The starting design is an antibody Fv that finds no dependable position on its target, a DUF3253 domain-containing protein from Hyphomicrobiales. All structures and binding outcomes here are computed, not measured.

Target: MVDADTIRTAIRTVADEGGIGKSLCPSEVARALAGKDEKAWRLLMKPIRAVAVRMAEEGEIRLTRKGKPVDPRAFKGIYRITLGPDQC

Starting design: VH: EVKLQESGGGLVQPGGSLKLSCATSGFTFSEYSMYWVRQTPEKRLEWVAYIYPSGSNTYYPDTVKGRFTISRDNAKNTLYLQMSRLKSEDTAMYYCARGEGGTSFYYWGQGTTVTVSS VL: DIVLTQSPSSLSASLGDTITITCHASQNVYVFLSWYQQKPGNIPKLLIYKATTLQTGVPSRFSGSGSGTGFTLTISSLQPEDIATYYCQQHFFFRYTFGGGTKLEIK

Structure prediction before any mutation:
């Protein structure tokens, strides 16, 4: 099974190649890690969410639903991942 | 059309310093991460620096960390590489590069040559 | 460090041939592997990214396969313009590393 550090690296790699303002679906990360087999990559969706929530709490990424930022600890359902604009 | 043009290469003594520039046009520079990659005389390709669109984060391989600094001026659409404490092993053609959709090095400049020799 | 080992280091083939070039990663890099072509005197050109995805404008006779630690670039129906050195490159660990290159000659 893929560990949390590997998932964090994958999220950053895929999001960074998209640039500021672009979002990615968590399934893109899952497929990049586990390949095309749906049974395999779907198993990563919960671990990916857990890592993404932690990254968002630390300010490394942002989570959005329907284009709007969400509270990482208090959302449900479909979400997307973005780097967002630099705040500095 | 995306264009990248490096400059500032030259001959420098070991221990010396040199600052490379990469002039960019044809895209919104501030929206893209940028890279420096070098090709040694032996034709090996080596990544040497990476910078976020805002300039807020930078990354380097251990071989140049602490000696090279990547920076950018988004108002001038220009990328920089400050090289210090140069070694003969730093002799190479230096390219700036930009990624494109799921890639690291899609657009490349023409390169500028750095030679570190006595 | 992730070491990428390309094989062969050089290759001579005839027009119309199909050839394969392999790239072995010392650790799992998943699908984060790209292939570049560098013709003599030119800058590198991206051919394939995410192991299998052909970059826009690249002829379909180029294809990529693999994941994890083993990857293959295949060139079918070799053309004279395919004379080049080919490199693999991983970008998973933010310590982007390249293979040593494979020099292709056409006899």
């Amino acid at each position: 099974m893929v560990d949390a550090d590997t998932i964090r690296t994958a999220i950053r790699t895929v999001a960074d190649e998209g640039g500021i303002g672009k979002s990615l679906c968590p399934s893109e990360v899952a497929r990049a890690l586990a390949g095309k087999d749906e049974k395999a990559w779907r198993l990563l969706m919960k671990p990916i969410r857990a890592v993404a929530v932690r990254m968002a709490e630390e300010g490394e990424i942002r989570l959005t639903r329907k284009g709007k930022p969400v509270d990482p600890r208090a959302f449900k359902g479909i979400y997307r991942i973005t780097l967002g604009p630099d705040q500095c | 059309e995306v264009k990248l043009q490096e400059s500032g290469g030259g001959l420098v003594q070991p221990g010396g310093s040199l600052k490379l520039s990469c002039a960019t046009s044809g895209f919104t520079f501030s929206e893209y991460s940028m890279y420096w990659v070098r090709q040694t005389p032996e034709k090996r390709l080596e990544w040497v620096a990476y910078i976020y669109p805002s300039g807020s984060n930078t990354y380097y391989p251990d071989t140049v960390k602490g000696r090279f600094t990547i920076s950018r001026d988004n108002a001038k659409n220009t990328l920089y590489l400050q090289m210090s404490r140069l070694k003969s092993e730093d002799t190479a053609m230096y390219y700036c590069a930009r990624g494109e959709g799921g890639t690291s090095f899609y657009y490349w400049g023409q390169g500028t040559t750095v030679t570190v020799s006595s | 460090d992730i070491v990428l080992t390309q094989s062969p280091s050089s290759l001579s083939a005839s027009l119309g041939d199909t050839i394969t070039i392999t790239c072995h990663a010392s650790q799992n890099v998943y699908v984060f592997l790209s292939w570049y072509q560098q013709k003599p005197g030119n800058i590198p050109k991206l051919l394939i990214y995410k192991a299998t995805t052909l970059q826009t404008g690249v002829p379909s006779r180029f294809s990529g396969s693999g994941s994890g630690t083993g990857f293959t670039l295949t060139i079918s129906s070799l053309q004279p313009e395919d004379i080049a050195t080919y490199y693999c490159q991983q970008h998973f660990f933010f310590r982007y590393t390249f293979g040593g290159g494979t020099k292709l000659e056409i006899k």

Binder residues carry H: (heavy chain) or L: (light chain), and target residues have no prefix. Numbering is sequential along each chain, not an antibody scheme.

## Mutant 1: L:F32L

A CDR-L1 phenylalanine, whose contacts cannot yet be assigned, becomes leucine. The mutant ranks worse and is dropped. It too lacks a settled position, so no contacts explain the difference.

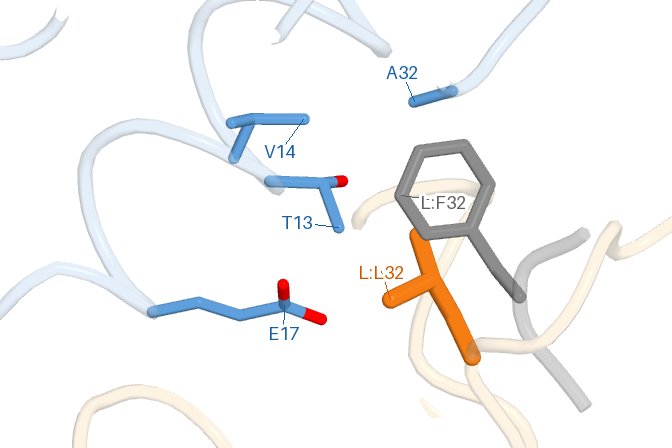
L:F32L with the old side chain in gray, the new one in orange, and target T13, V14, E17 and A32 in blue. These views use one predicted model apiece and draw its polar contacts as dashes; the discussion ignores those that don't recur across predictions.

## Mutant 2: H:E100R and H:G101R

Two neighbors in CDR-H3, also without assignable contacts, become arginines. This mutant is predicted to bind better and becomes the best design so far.

The Fv now has a defined position. H:R101 lies against V14, L24 and E28, hydrogen-bonds to the S23 backbone and forms a salt bridge with E28, while H:R100 only grazes E17. Arginine's long reach and positive charge plausibly suit this acidic patch. The contacts point toward H:R101, but the replacements are not tested separately.

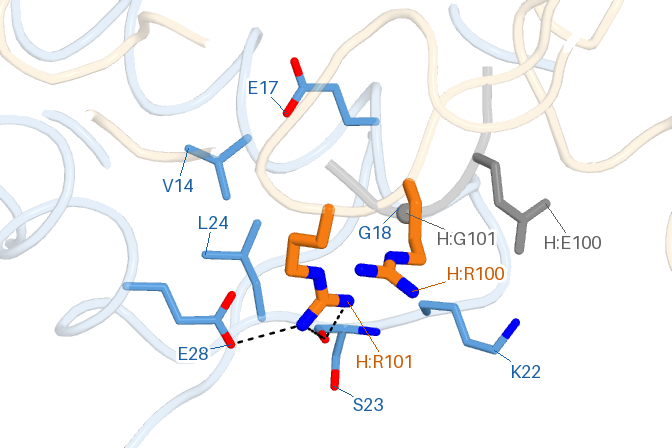
H:E100R and H:G101R with target V14, E17, S23, L24 and E28.

## Mutant 3: H:G102F

The next CDR-H3 residue, a glycine whose backbone hydrogen-bonds to E17, becomes phenylalanine. The modelled interaction gets much stronger, and the replacement is kept.

The backbone bond remains, and the ring rests against V14, E28 and A32. It probably helps by covering nonpolar surface that glycine leaves exposed.

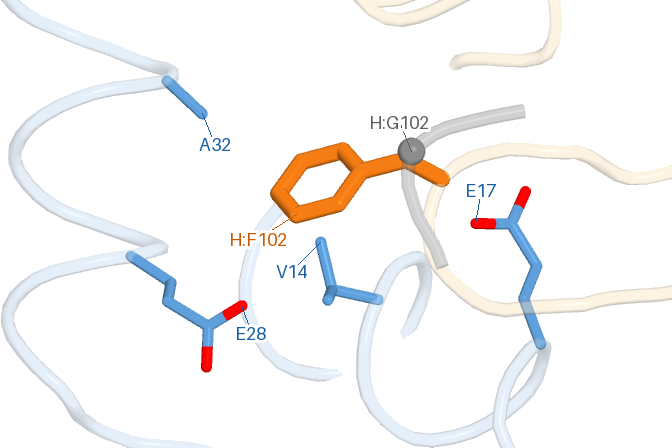
H:G102F with target V14, E17, E28 and A32.

## Mutant 4: H:F102H

Histidine replaces the ring that meets V14, E28 and A32. The result ranks far worse, so phenylalanine stays.

H:H102 keeps only the backbone bond to E17, and H:T103 loses its own backbone bond to that residue. A smaller, more polar ring seems a poor match for this surface.

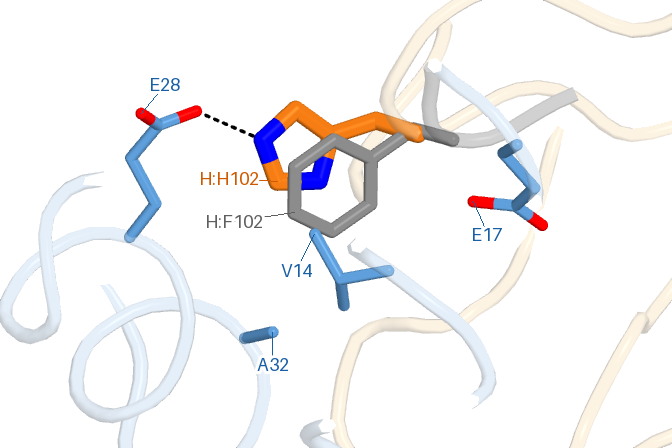
H:F102H beside target V14, E17, E28 and A32.

## Mutant 5: H:Y50G and H:S56D

In CDR-H2, H:Y50 leans on D16 and hydrogen-bonds to it, while H:S56 has no consistent partner. With glycine and aspartate in their places, predicted binding is far worse, and neither is kept.

The Fv loses its defined position. Removing a partner of D16 is a plausible cause, though the added negative charge may contribute.

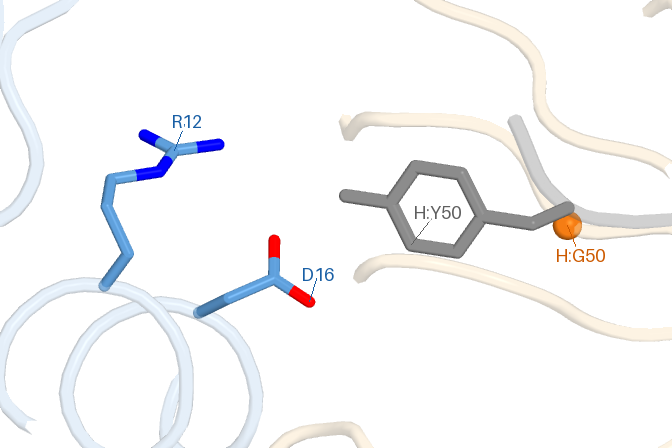
H:Y50G, overlaid on the earlier design's pose, with target R12 and D16.

## Mutant 6: H:P53T and L:V31M

Threonine replaces a CDR-H2 proline that contacts I20, and methionine replaces a CDR-L1 valine that contacts A32. The pair ranks better, and both are carried forward.

L:M31 reaches A32 and G35 and makes a backbone-to-backbone hydrogen bond with A32, whereas H:T53 only brushes I20. Elsewhere, H:F102 loses A32, L:F92 loses A10, and H:T103 loses its backbone bond to E17. Methionine's longer reach may outweigh these losses, but neither replacement can be credited alone.

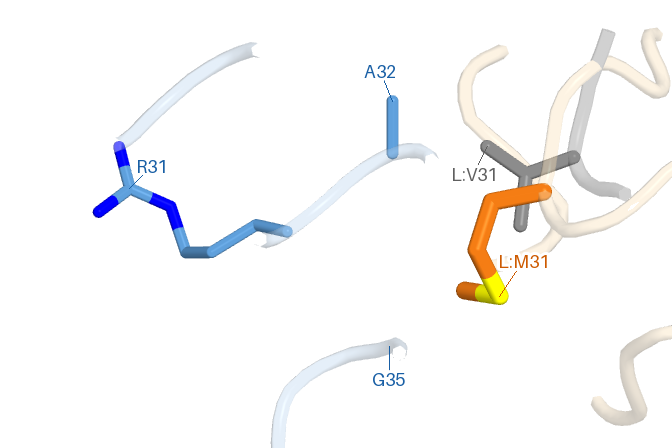
L:V31M with target R31, A32 and G35.

## Mutant 7: H:Y32D and H:F102L

H:Y32 in CDR-H1 covers G18 and G19 and hydrogen-bonds to K22, while the H:F102 ring meets V14 and E28. Changing them to aspartate and leucine makes the modelled interaction much weaker, and the mutant is discarded.

H:D32 forms a salt bridge with K22 but leaves the glycines. H:L102 touches V14 and A32 and keeps the backbone bond to E17. H:Y50 also loses its hold on D16. Either missing ring could be responsible, and new light-chain contacts with A10 and T13 apparently do not compensate.

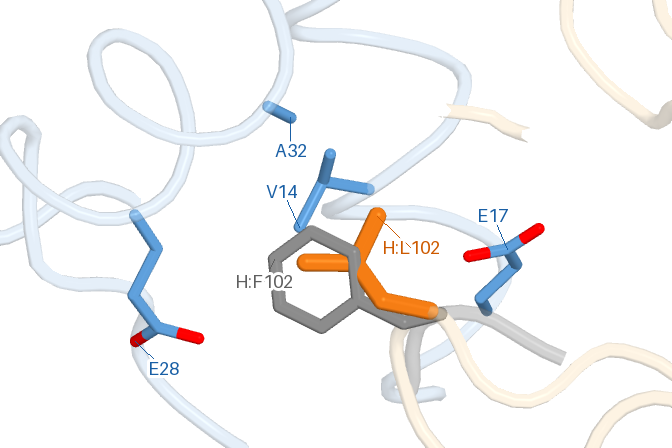
H:F102L with target V14, E17, E28 and A32.

## Mutant 8: H:Y32F and H:T53N

Here H:Y32 loses just the hydroxyl that bonds to K22, and H:T53, at the edge of I20, becomes asparagine. The ranking is about the same, so the best design so far stands.

H:F32 still covers G18 and G19, H:N53 sits against I20, and L:T52 gains a hydrogen bond to K36. The ring at H:32 may matter more than its hydroxyl, unless the new contacts mask a loss.

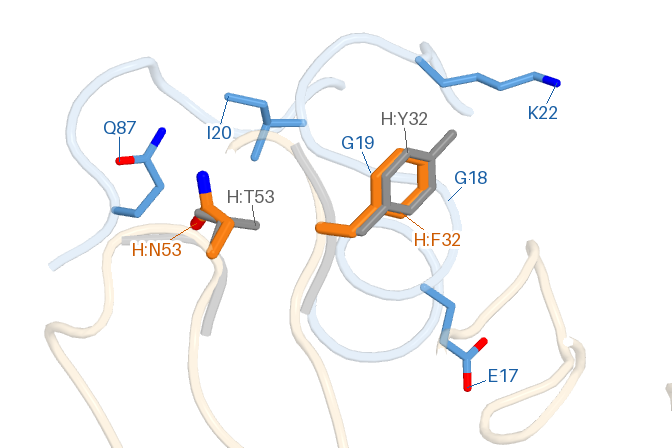
H:Y32F and H:T53N with target G18, G19, I20 and K22.

## Mutant 9: H:G99E and H:R100K

Two CDR-H3 residues that only skim E17 become glutamate and lysine. The mutant is predicted to bind far worse and is dropped.

No reliable placement remains. Glutamate might repel E17 or crowd a spot that needs glycine, although the lysine's part is unresolved.

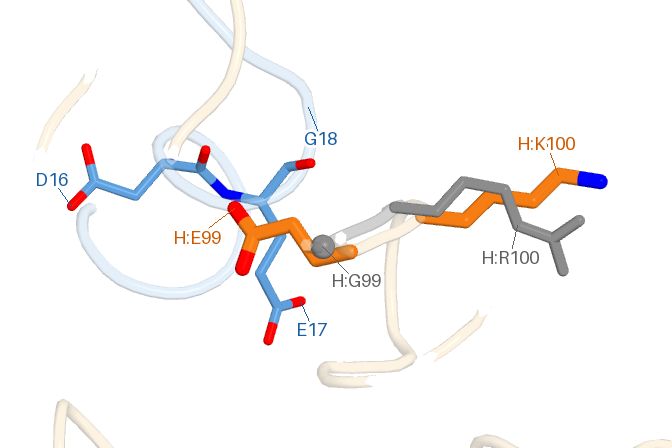
H:G99E and H:R100K with target D16, E17 and G18.

## Mutant 10: H:Y50L and H:R101K

Leucine replaces H:Y50, a partner of D16. Lysine replaces H:R101, which touches V14, G18 and L24, bonds to the V14 and S23 backbones and pairs with E28. This combination ranks far worse and is set aside.

The Fv no longer settles in place. Lysine keeps the charge but lacks arginine's flat array of hydrogen-bond donors, and leucine's side chain cannot bond to D16. Either could account for the result.

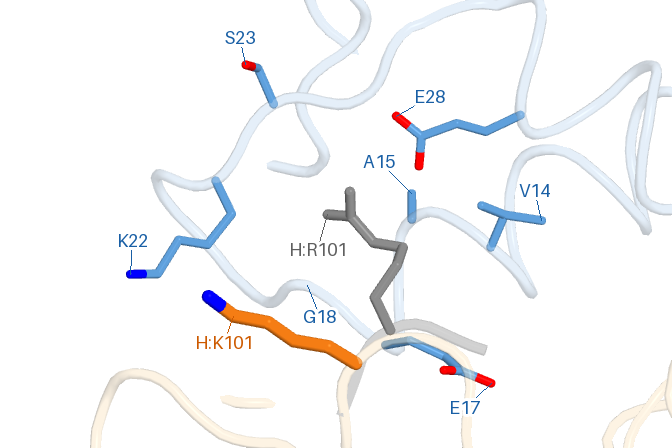
H:R101K with target V14, G18, S23 and E28.

## Mutant 11: H:Y52F and L:T52D

H:Y52 in CDR-H2 contacts Q87, and L:T52 in CDR-L2 contacts K36. With phenylalanine and aspartate there, the modelled interaction is essentially unchanged, and neither is adopted.

L:D52 adds a salt bridge to K36, H:F52 merely grazes D16, and L:F94 gains T13. The new charge pair may do little more than repay the cost of shedding water.

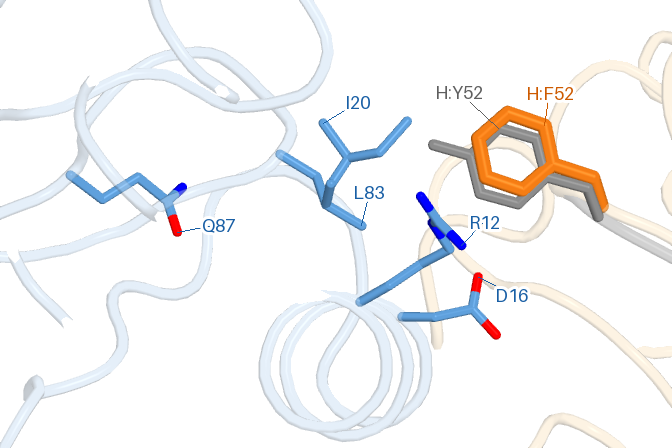
H:Y52F with target R12, D16, L83 and Q87.

## Mutant 12: H:S104R

A CDR-H3 serine that hydrogen-bonds to E17 becomes arginine. Predicted binding stays about level, and serine is retained.

The arginine brushes T13 and E17 without forming a salt bridge. H:F102 regains A32 and L:F92 regains A10, while L:F94 loses R12, so gains and losses may cancel.

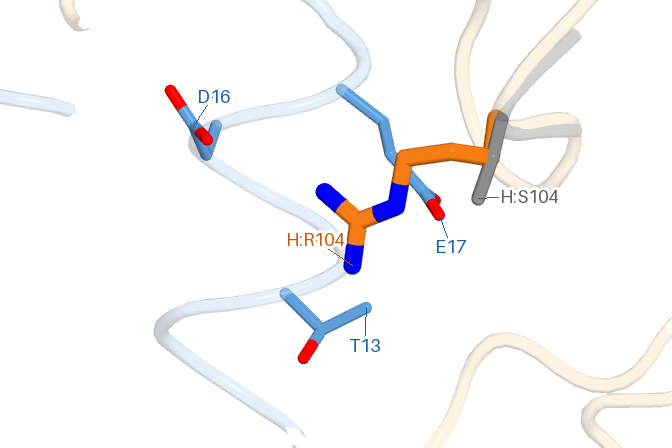
H:S104R with target T13, D16 and E17.

## Mutant 13: H:Y52F and H:T53N

These replacements now come together, altering the tyrosine on Q87 and the threonine near I20. The mutant ranks about even with the best design so far and is not kept.

H:F52 contacts L83 and H:N53 contacts I20. This stretch of CDR-H2 appears to tolerate modest changes.

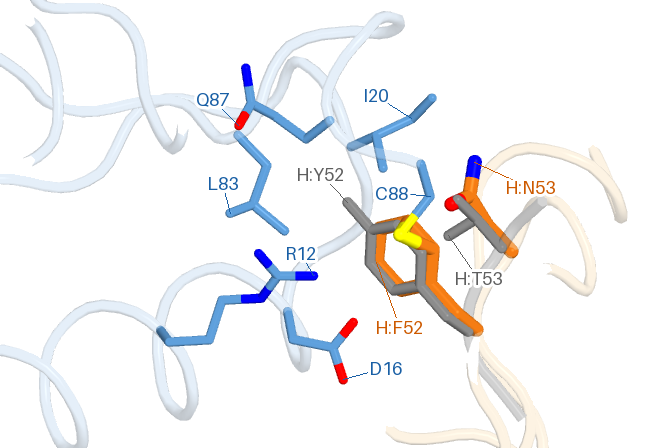
H:Y52F and H:T53N with target I20, L83 and Q87.

## Mutant 14: H:S33Y and L:H91Y

H:S33 in CDR-H1 hydrogen-bonds to D16, and L:H91 in CDR-L3 to E17. When both become tyrosine, the modelled interaction gets far weaker, and the originals stay.

The Fv has no dependable position. The bulkier side chains may not fit where the shorter ones meet the two acids.

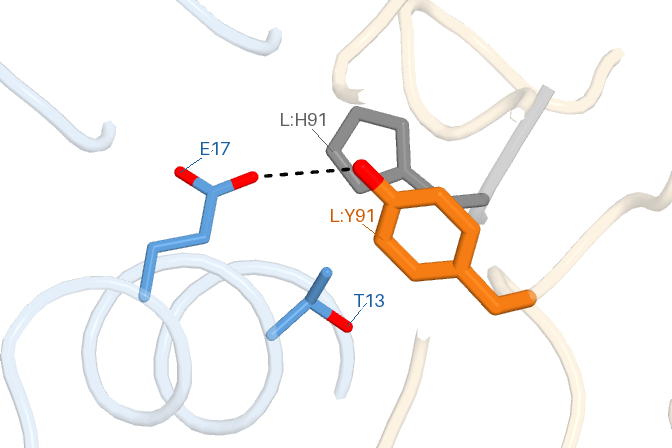
L:H91Y with target T13 and E17.

## Mutant 15: H:S33L and H:F102Y

Leucine replaces the serine bonded to D16, and the ring on V14 and E28 gains a hydroxyl. The pair is predicted to bind much worse and is rejected.

H:Y102 keeps the old contacts and adds a hydrogen bond to E28. H:L33 touches D16 without bonding to it, and H:Y50 no longer rests against it. Nonpolar bulk beside charged D16 is a likely problem, though a cost from H:Y102 cannot be excluded.

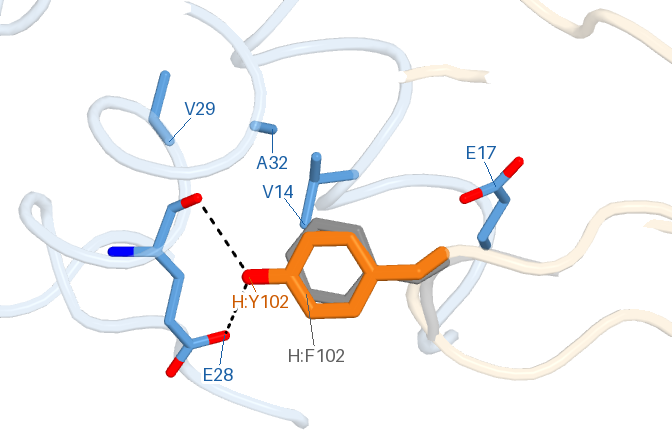
H:F102Y with target V14, E17, E28, V29 and A32.

## Mutant 16: H:S33L and L:F92P

The serine at D16 again becomes leucine, while a CDR-L3 phenylalanine lying on T6 and T9 becomes proline. This ranks far worse, and neither is carried forward.

The defined placement disappears. Besides the likely loss at D16, proline removes a ring and may distort the loop.

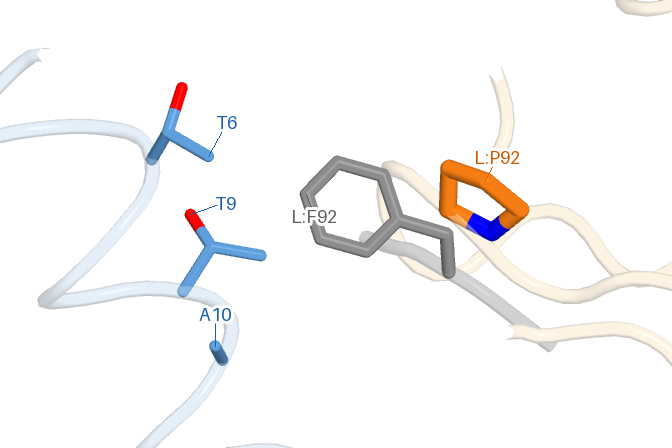
L:F92P, overlaid on the earlier design's pose, with target T6, T9 and A10.

## Mutant 17: H:F102K

Lysine replaces the ring against V14 and E28. The modelled interaction weakens sharply, so phenylalanine remains.

H:K102 keeps the backbone bond to E17 and forms a salt bridge with E28, but the ring's packing is gone. H:R101 also stops resting on V14, and H:Y32 loses its bond to K22. Nonpolar coverage seems worth more here than another charge pair.

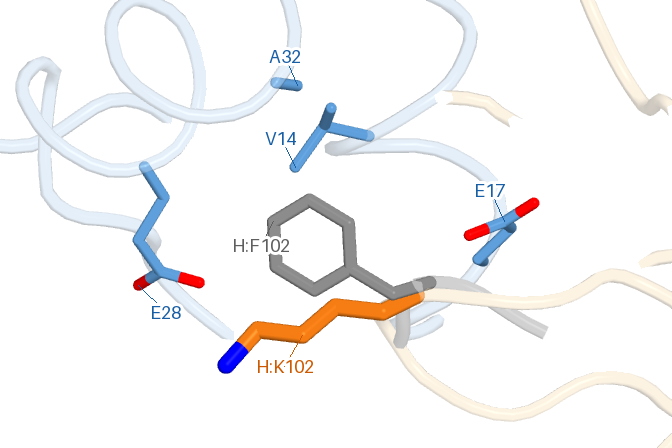
H:F102K with target V14, E17, E28 and A32.

## The final design

The overall best is mutant 6, carrying H:P53T, H:E100R, H:G101R, H:G102F and L:V31M. It is predicted to bind far better than the start, with a confidently modelled interface.

Final design: VH: EVKLQESGGGLVQPGGSLKLSCATSGFTFSEYSMYWVRQTPEKRLEWVAYIYTSGSNTYYPDTVKGRFTISRDNAKNTLYLQMSRLKSEDTAMYYCARGRRFTSFYYWGQGTTVTVSS VL: DIVLTQSPSSLSASLGDTITITCHASQNVYMFLSWYQQKPGNIPKLLIYKATTLQTGVPSRFSGSGSGTGFTLTISSLQPEDIATYYCQQHFFFRYTFGGGTKLEIK

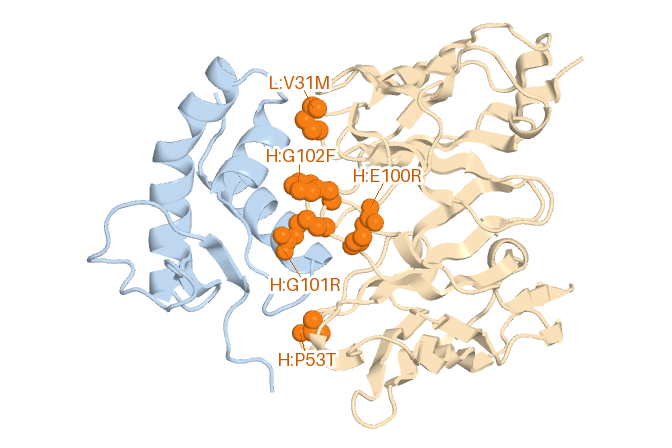
The final complex, with the target pale blue, the binder pale orange and side chains that differ from the start as orange spheres.

## What this target wants

The predictions favor a CDR-H3 anchored around V14 and E28, with arginine at H:101 reaching both E28 and the target backbone, and a nonpolar aromatic ring at H:102. Phenylalanine there is the best-supported choice, since it outranks glycine, histidine and lysine in single replacements.

They also favor hydrogen-bonding partners for the neighboring acids: H:S33 and H:Y50 for D16, and L:H91 for E17, although this evidence comes from paired replacements. Around that center, the modelled interface uses a ring at H:32 over G18 and G19, methionine at L:31 against A32 and G35, and the aromatic L:Y30, L:F32 and L:F92 to L:F94 along the helix from T6 to D16.

H:52, H:53, H:104 and L:52 appear more forgiving. The predictions argue against adding bulk at H:33, removing interface rings, or trading close packing for an extra salt bridge.